Engineer: The binder covers a patch of strands and neighbouring loops on the small ribosomal subunit protein mS25, from Bilateria.

Target sequence: MPFMIGKEPVRRTMKYLMAGKLVLKDKIQIMSINYNTHGNHHRGTRDFVFWHLPQLQYKNPNVQIVTFKNITPSPFIKCYYANGKTILIDVDSKSKDDILDHLLRVVGKPQNVLKEEAIAQEKKTNPANFGVGCDRSCICHIPGQVPCPGIVPLPDHMRGKIIIERLQNKD

Starting binder, a 73-residue minibinder: GYYNVPLIPVFRRDGRLRLRPFRFIMSRREVRELLRRLRRGEAEEVARRLPGFDPRIEVVSVEAIVLPYHPHQ

Backbone model:
């Protein structure tokens, strides 16, 4: 990484990682990157792994990112969706920037979605917001609250009473 | 001959997918049988024979890559 060479290498490295543009769609859980350590048509993928893979992992901490070296004759990137479906992205002879752009188009969150998520995240982290719009839905500790979900009746299929009745009826 | 066979199972653990690769050296007969089972959709049966298999993990897919094996690699 270029930031580890100059002044304030830790701070510059963090700025570099935070500057990553590629935020994967929520349904993508695994990304595998196949490339060879030699061969000119793999050079763009090697450069992508060196420069952009750290940014990608930083921006997508819940995604398993795996590299496979020297297994296939041409480079490709494969994304695995939560339902098990996959998409294969051919990156043969592409530059690192072209690879990033292709990934942004196909598997990245659109800019409008990123803006909406940024606004929503700001609300969740604002301490003066009294928990409104936070990732916690319970407001039990705030005066004037509505009932806690633990007080509101659950759907019948989630109630222990109904489950016990089902077990008794299997007799 | 013999083949270098990367075997790439995908499992579901705690509601999330995980990929755990293996590498095997296989004869032609073993490769043929492996590919036959995978084409028939027997990914779970194949995964049960992998080292450290945990029967509580849901097998989603198993992919195989078949490469020539050269003893000097």
């Amino acid at each position: 990484m270029p930031f580890m060479i100059g002044k304030e290498p830790v701070r510059r490295t963090m700025k570099y990682l935070m500057a990553g543009k590629l935020v994967l769609k929520d349904k993508i859980q695994i990304m595998s990157i196949n490339y060879n350590t030699h061969g000119n048509h793999h050079r763009g993928t090697r450069d992508f792994v060196f420069w952009h893979l750290p940014q990608l992992q930083y921006k997508n901490p819940n995604v398993q990112i795996v590299t496979f070296k020297n297994i296939t004759p041409s480079p490709f990137i494969k994304c695995y969706y939560a339902n098990g479906k996959t998409i294969l992205i051919d990156v043969d002879s592409k530059s690192k920037d072209d690879i990033l752009d292709h990934l942004l188009r196909v598997v990245g969150k659109p800019q409008n979605v990123l803006k909406e998520e940024a606004i929503a995240q700001e609300k969740k982290t604002n301490p003066a917001n009294f928990g409104v719009g936070c990732d916690r839905s319970c407001i039990c500790h705030i005066p004037g609250q509505v009932p806690c979900p633990g007080i509101v009746p659950l759907p019948d299929h989630m109630r222990g009473k109904i489950i016990i009745e089902r077990l008794q009826n299997k007799d | 001959g013999y083949y270098n066979v990367p075997l790439i199972p995908v499992f579901r653990r705690d509601g999330r997918l995980r990929l755990r690769p293996f590498r095997f050296i296989m004869s032609r007969r073993e490769v043929r049988e492996l590919l036959r089972r995978l084409r028939r959709g027997e990914a779970e049966e194949v995964a049960r024979r992998l080292p450290g298999f945990d029967p509580r993990i849901e097998v989603v897919s198993v992919e195989a890559i078949v490469l020539p094996y050269h003893p000097h690699q």

How do they meet?

Analyst: Through three binder strands. The first runs past target Ile71, Phe68, Tyr80 and Ala82. The second hydrogen-bonds to target Gln29, Asn62 and Gln64 and covers Ile30, while the third reaches target Lys78 and Ile71. All structures and outcomes here come from computation, not from experimental measurement.

Engineer: Binder Ile8 rests on target Phe68, and binder Leu67 on target Ile71. Binder Arg16 lies against target Gln29 and Asn62, hydrogen-bonding to the latter's backbone. Is binding better after I8F+R16L+L67F, or not?

Analyst: Not. It's predicted to be far worse, with no reliable placement on the target. Losing the arginine or crowding in two rings could be responsible, but this variant can't separate them.

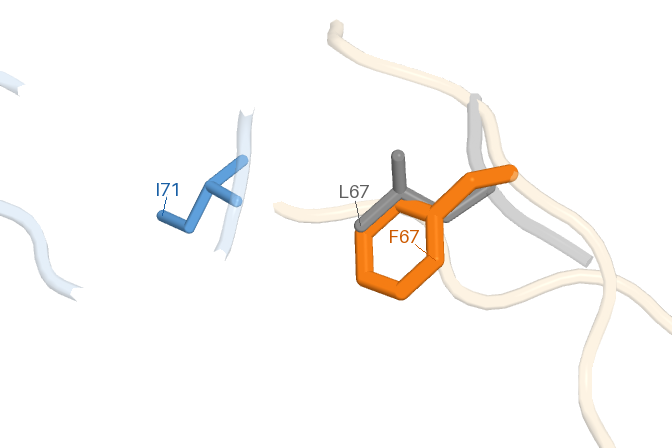
L67F beside target Ile71, overlaid on the earlier design's pose, with the old side chain gray, the new one orange and target residues blue. Throughout, dashed lines are the polar contacts of just the one model drawn; some don't hold up in repeat predictions, and the text doesn't count them.

Engineer: Binder Asn4, in the first strand, has no lasting contact with the target. Could N4E boost binding?

Analyst: Yes, the prediction is stronger binding, and this becomes the running best. Glu4 makes no lasting contact either, so contacts don't explain the gain.

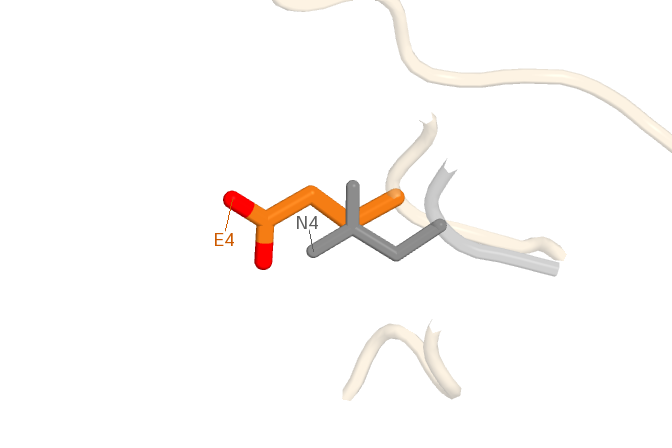
N4E, with no target residue near enough to draw.

Engineer: Binder Pro6 now only grazes target Ile71, and the binder's helical Leu34 and Arg48 lie off the interface. What would you expect from P6H+L34V+R48H?

Analyst: Expect roughly unchanged binding, so the running best stays. His6 settles against target Ile71, and binder Glu63 gains packing and a hydrogen bond with target Tyr80. Those additions may be worth little, or the helix changes may offset them.

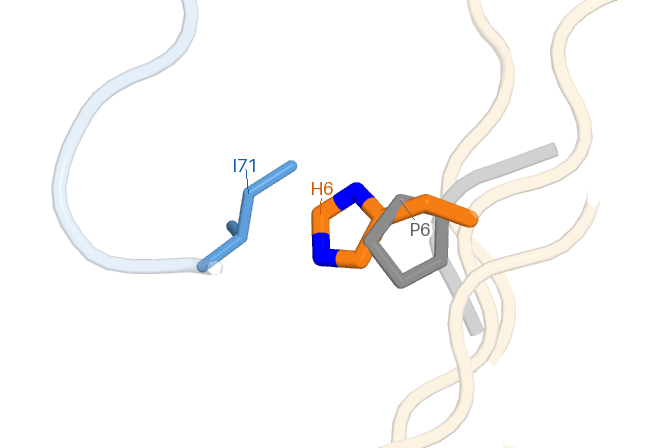
P6H beside target Ile71.

Engineer: Binder Arg18, in the second strand, brushes target Ile30 and Gln64. Predict the consequence of R18K for target engagement.

Analyst: Probably no change in modelled engagement, and it isn't kept. Lysine brushes the same residues and retains the positive charge, so the swap likely disturbs little.

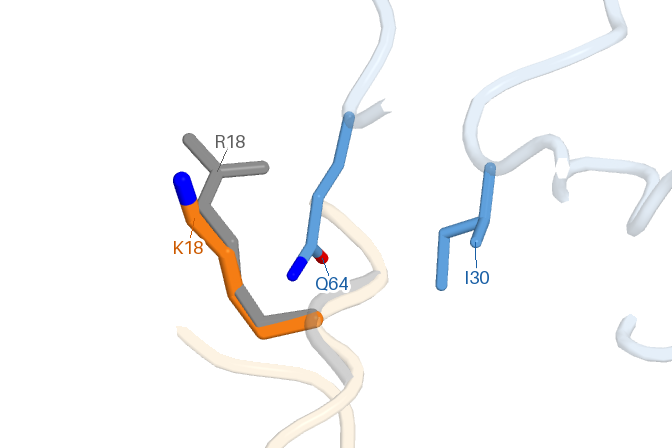
R18K near target Ile30 and Gln64.

Engineer: In the binder's first strand, Pro6 grazes target Ile71, Ile8 sits on target Phe68, and Arg13 has no regular partner. Can you tell me whether P6H+I8M+R13E improves or worsens binding?

Analyst: It improves predicted binding, and all three join the running best. His6 lies against target Ile71, Met8 keeps the Phe68 contact, and Glu13 stays unengaged. Flexible methionine may fit the ring well, but no single change can take the credit.

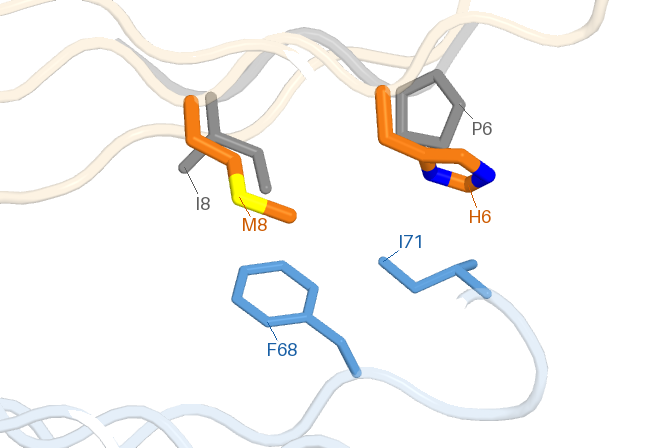
I8M and P6H beside target Phe68 and Ile71.

Engineer: Binder Met8 now leans on target Phe68. Is it true that M8F would leave binding unaffected?

Analyst: Yes, essentially unaffected in the prediction, so Met8 stays. Phenylalanine covers the same ring, suggesting room for different hydrophobic shapes. It also points toward R16L or L67F in the first variant's loss, though the background differs.

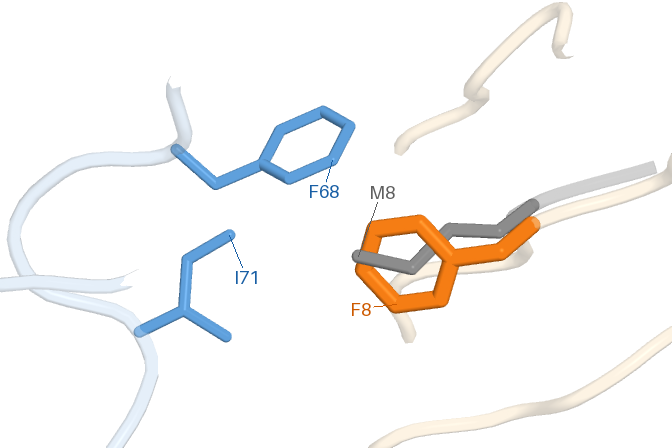
M8F beside target Phe68 and Ile71.

Engineer: Binder Glu63, in the third strand, forms a salt bridge with target Lys78. Is binding better after E63Y, or not?

Analyst: Not. It's modelled as worse, and Glu63 stays. Tyrosine only skims target Lys78 and Tyr80. Binder Val10 picks up target Ile30, and binder Ile65 target Thr72, but that apparently can't replace the charge pair.

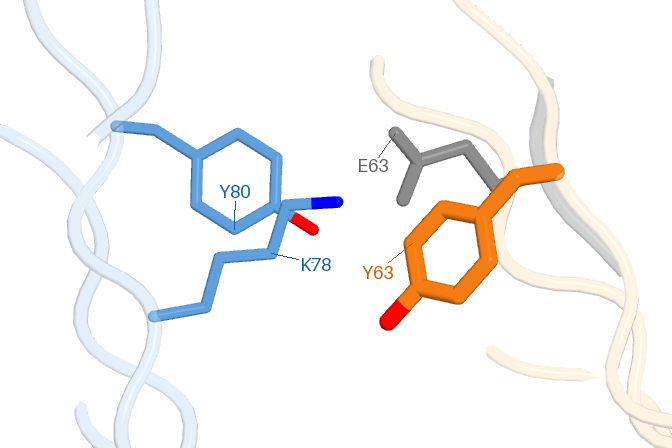
E63Y near target Lys78 and Tyr80.

Engineer: Binder Leu19 covers target Ile30 and Tyr80, with a backbone hydrogen bond to Gln64. Binder Arg18 brushes target Ile30 and Gln64, and binder Glu63 pairs with target Lys78. Could R18W+L19K+E63L boost binding?

Analyst: No, predicted binding falls sharply, with no dependable arrangement of the complex, and the variant is dropped. A charge on a hydrophobic patch and a lost salt bridge are both plausible causes, and the bulky tryptophan may contribute.

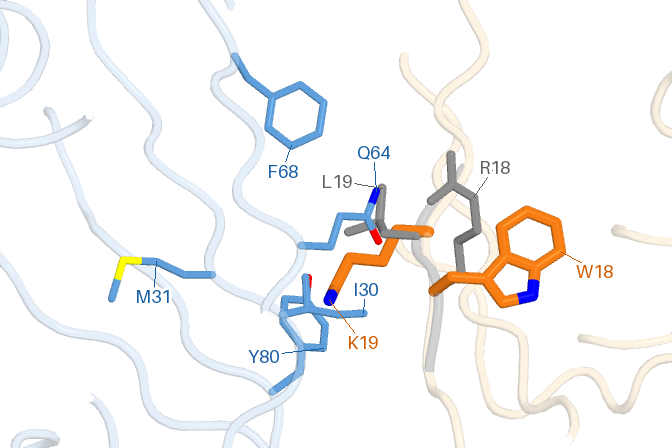
L19K and R18W overlaid on the earlier design's pose, near target Ile30, Gln64, Phe68 and Tyr80.

Engineer: The binder's Pro9 in the first strand, Glu44 in the second helix and Ile57 in a loop all lack consistent target contacts. What would you expect from P9V+E44A+I57L?

Analyst: Expect stronger binding, probably, making this the running best. None of the replacements engages the target either. Valine suits strands and alanine suits helices, so a steadier binder fold is possible, but contacts offer no explanation.

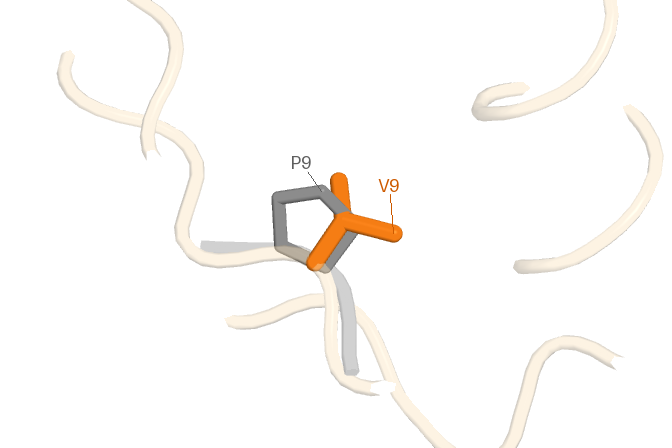
P9V, with no target residue within drawing distance.

Engineer: Binder Pro21, in the second strand, rests against target Phe68. Predict the consequence of P21I.

Analyst: Much weaker engagement is predicted, so it isn't adopted. Isoleucine still meets target Phe68, but binder His6 loses target Ile71. Proline's compact ring and restrained backbone may help position the neighbouring strand.

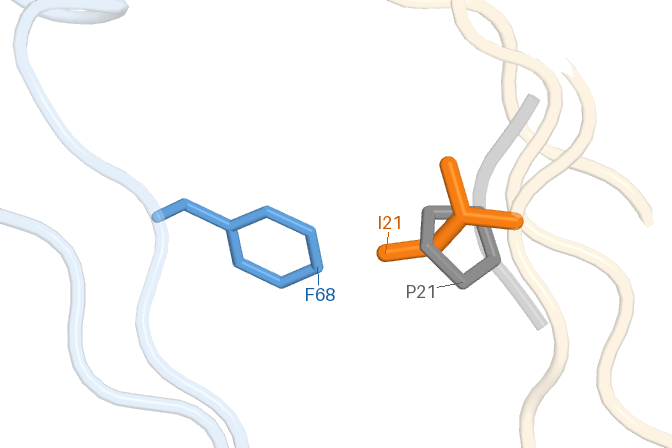
P21I beside target Phe68.

Engineer: Binder Leu17 nestles against target Ile30 and Ala82, and its backbone hydrogen-bonds to target Gln29. Does L17Y improve or worsen binding?

Analyst: It worsens computed binding greatly, and Leu17 stays. Tyrosine keeps the backbone bond and target Ala82, but trades Ile30 for Gly84. Binder Arg12 also loses its hydrogen bond to the target's Ala82 backbone. The ring seems too large for leucine's place.

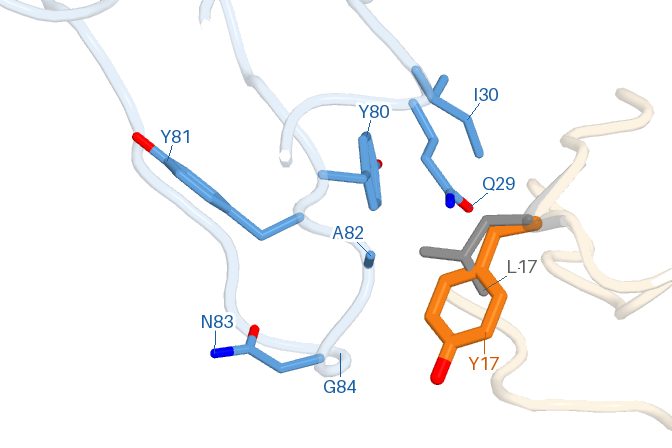
L17Y among target Gln29, Ile30, Ala82 and Gly84.

Engineer: Binder His6 and Leu67 both touch target Ile71, while binder Leu17 contacts target Gln29, Ile30 and Ala82. Is it true that H6V+L17Q+L67V would leave binding unaffected?

Analyst: No, predicted binding drops, and the running best stands. Val6 holds target Ile71, Val67 hardly reaches it, and binder Ile65 gains target Thr72. Gln17 keeps the backbone bond, lies against target Gln29 and Ile30, and adds hydrogen bonds to Gln29 and the Tyr81 backbone, but leaves Ala82. The new bonds may not repay the lost hydrophobic contact, though the changes aren't separable.

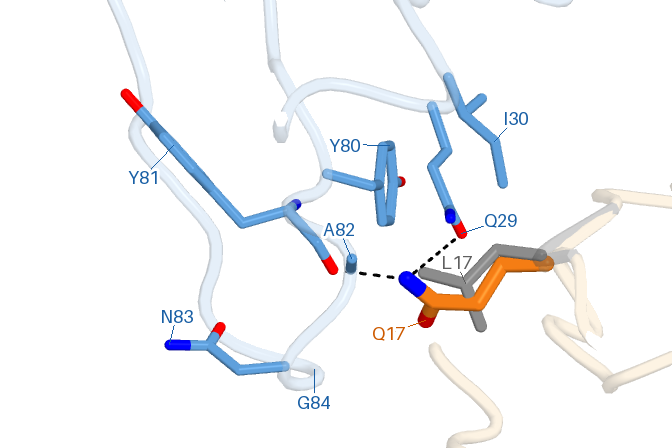
L17Q among target Gln29, Ile30, Tyr81 and Ala82.

Engineer: Binder Leu50 sits in a loop with no sustained target contact. Is binding better after L50I, or not?

Analyst: Not better; it's predicted to be about the same, so Leu50 stays. Isoleucine is similar in size and also stays off the target, which probably explains the tolerance.

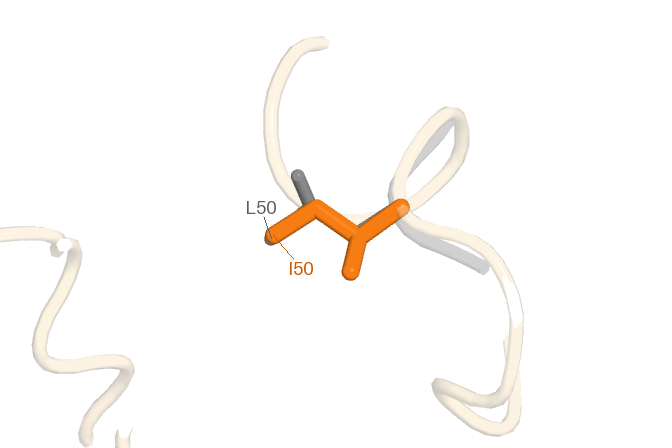
L50I, with no target residue close enough to show.

Engineer: Binder Met8 touches target Phe68, binder Leu19 contacts target Ile30, Tyr80 and Gln64, and binder Glu63 pairs with target Lys78. Could M8L+L19F+E63S boost binding?

Analyst: No, it is predicted to reduce binding severely, and none of the three is kept. Leu8 retains target Phe68, but Ser63 scarcely reaches target Lys78 and Tyr80. Phe19 lies on target Ile30, Gln64 and Val66, giving up Tyr80, and the backbone bond to Gln64 passes to binder Leu17. Binder Arg16 loses target Gln29, and binder Pro21 loses target Phe68. The larger ring may displace the second strand, compounding the missing salt bridge.

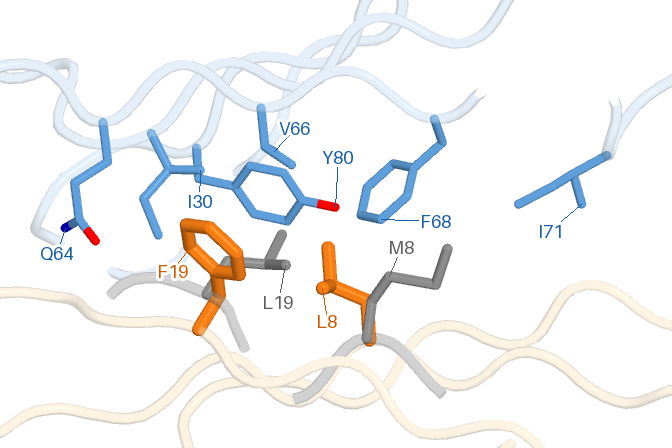
L19F and M8L near target Ile30, Gln64, Val66, Phe68 and Tyr80.

Engineer: Binder Arg18 brushes target Ile30 and Gln64, binder Glu63 bridges to target Lys78, and binder Ile65 rests on target Ile71. What would you expect from R18N+E63T+I65L?

Analyst: Expect weaker binding, likely, leaving the running best in place. Asn18 and Leu65 keep their predecessors' contacts, while Thr63 only grazes target Lys78. The lost salt bridge is the leading suspect, consistent with E63Y alone.

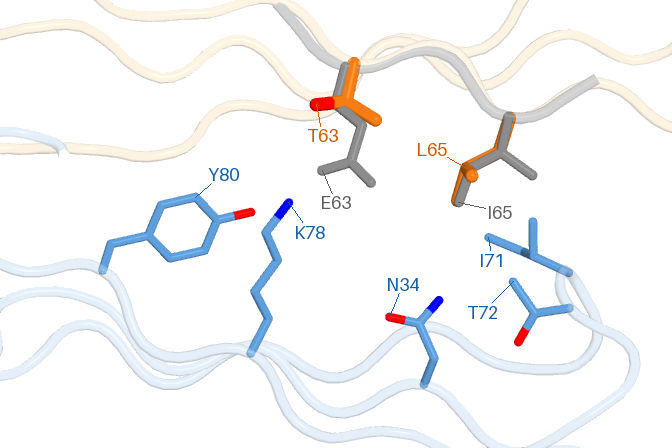
I65L and E63T near target Ile71, Lys78 and Tyr80.

Engineer: Take binder Pro21, against target Phe68, and predict the consequence of P21T.

Analyst: The prediction is weaker engagement, so proline stays. Threonine still touches target Phe68, as isoleucine did, so contacts alone don't account for the loss. Both lack proline's ring, suggesting its shape or rigidity matters.

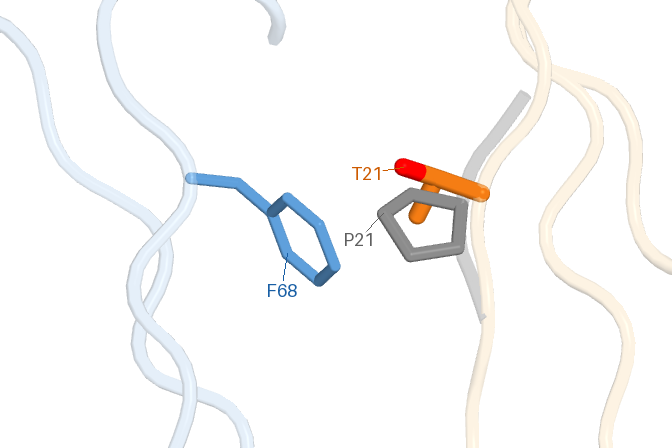
P21T beside target Phe68.

Engineer: Binder His6 lies on target Ile71, binder Arg12 hydrogen-bonds to the target's Ala82 backbone, and binder Leu17 contacts target Gln29, Ile30 and Ala82. Can you tell me whether H6Y+R12Q+L17N improves or worsens binding?

Analyst: It worsens predicted binding by a wide margin and is set aside. The binder shifts on the target. Tyr6 keeps target Ile71, but Gln12 loses its partner. Asn17 retains the backbone bond to target Gln29 and bonds to the Tyr81 and Ala82 backbones, without leucine's packing. Losing that packing and arginine's reach together may loosen this end.

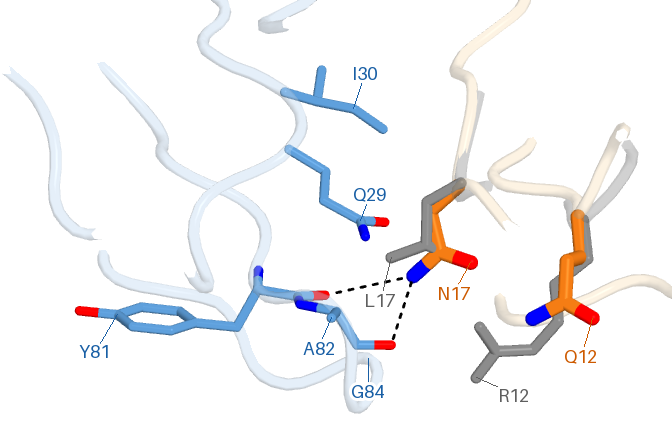
L17N and R12Q near target Gln29, Ile30, Tyr81 and Ala82, with the old binder overlaid on the new pose.

Engineer: Which design comes out best overall?

Analyst: The one carrying N4E+P6H+I8M+P9V+R13E+E44A+I57L. It is predicted to bind far better than the start, with a confidently modelled interface.

Final sequence: GYYEVHLMVVFREDGRLRLRPFRFIMSRREVRELLRRLRRGEAAEVARRLPGFDPRLEVVSVEAIVLPYHPHQ

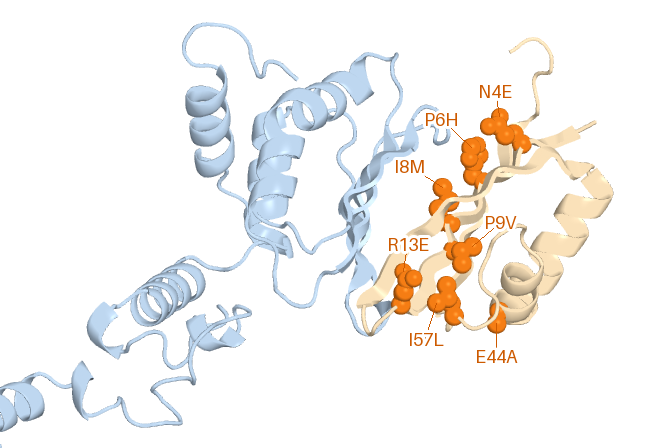
The whole final complex, with the target pale blue, the binder pale orange and side chains that differ from the start as orange spheres.

Engineer: What does this target want from a binder?

Analyst: The predictions favor medium-sized hydrophobic side chains in the second strand: binder Leu17 on target Ile30 and Ala82, and binder Leu19 on target Ile30 and Tyr80, both also making backbone hydrogen bonds. Target Phe68 is best served by binder Pro21, alongside methionine or phenylalanine at binder position 8. Binder His6, Ile65 and Leu67 gather around target Ile71, and binder Val10 covers target Tyr80.

Among polar contacts, they favor binder Glu63 opposite target Lys78. Binder Arg12 and Arg16 bond to the target backbone at Ala82 and Asn62, though neither is changed alone. Residues off the interface are worth varying too, since some predicted gains arise there.

The predictions argue against removing the charge at binder position 63, replacing Pro21, or putting aromatic or polar side chains at binder positions 17 and 19, although the evidence for 19 comes only from combined changes.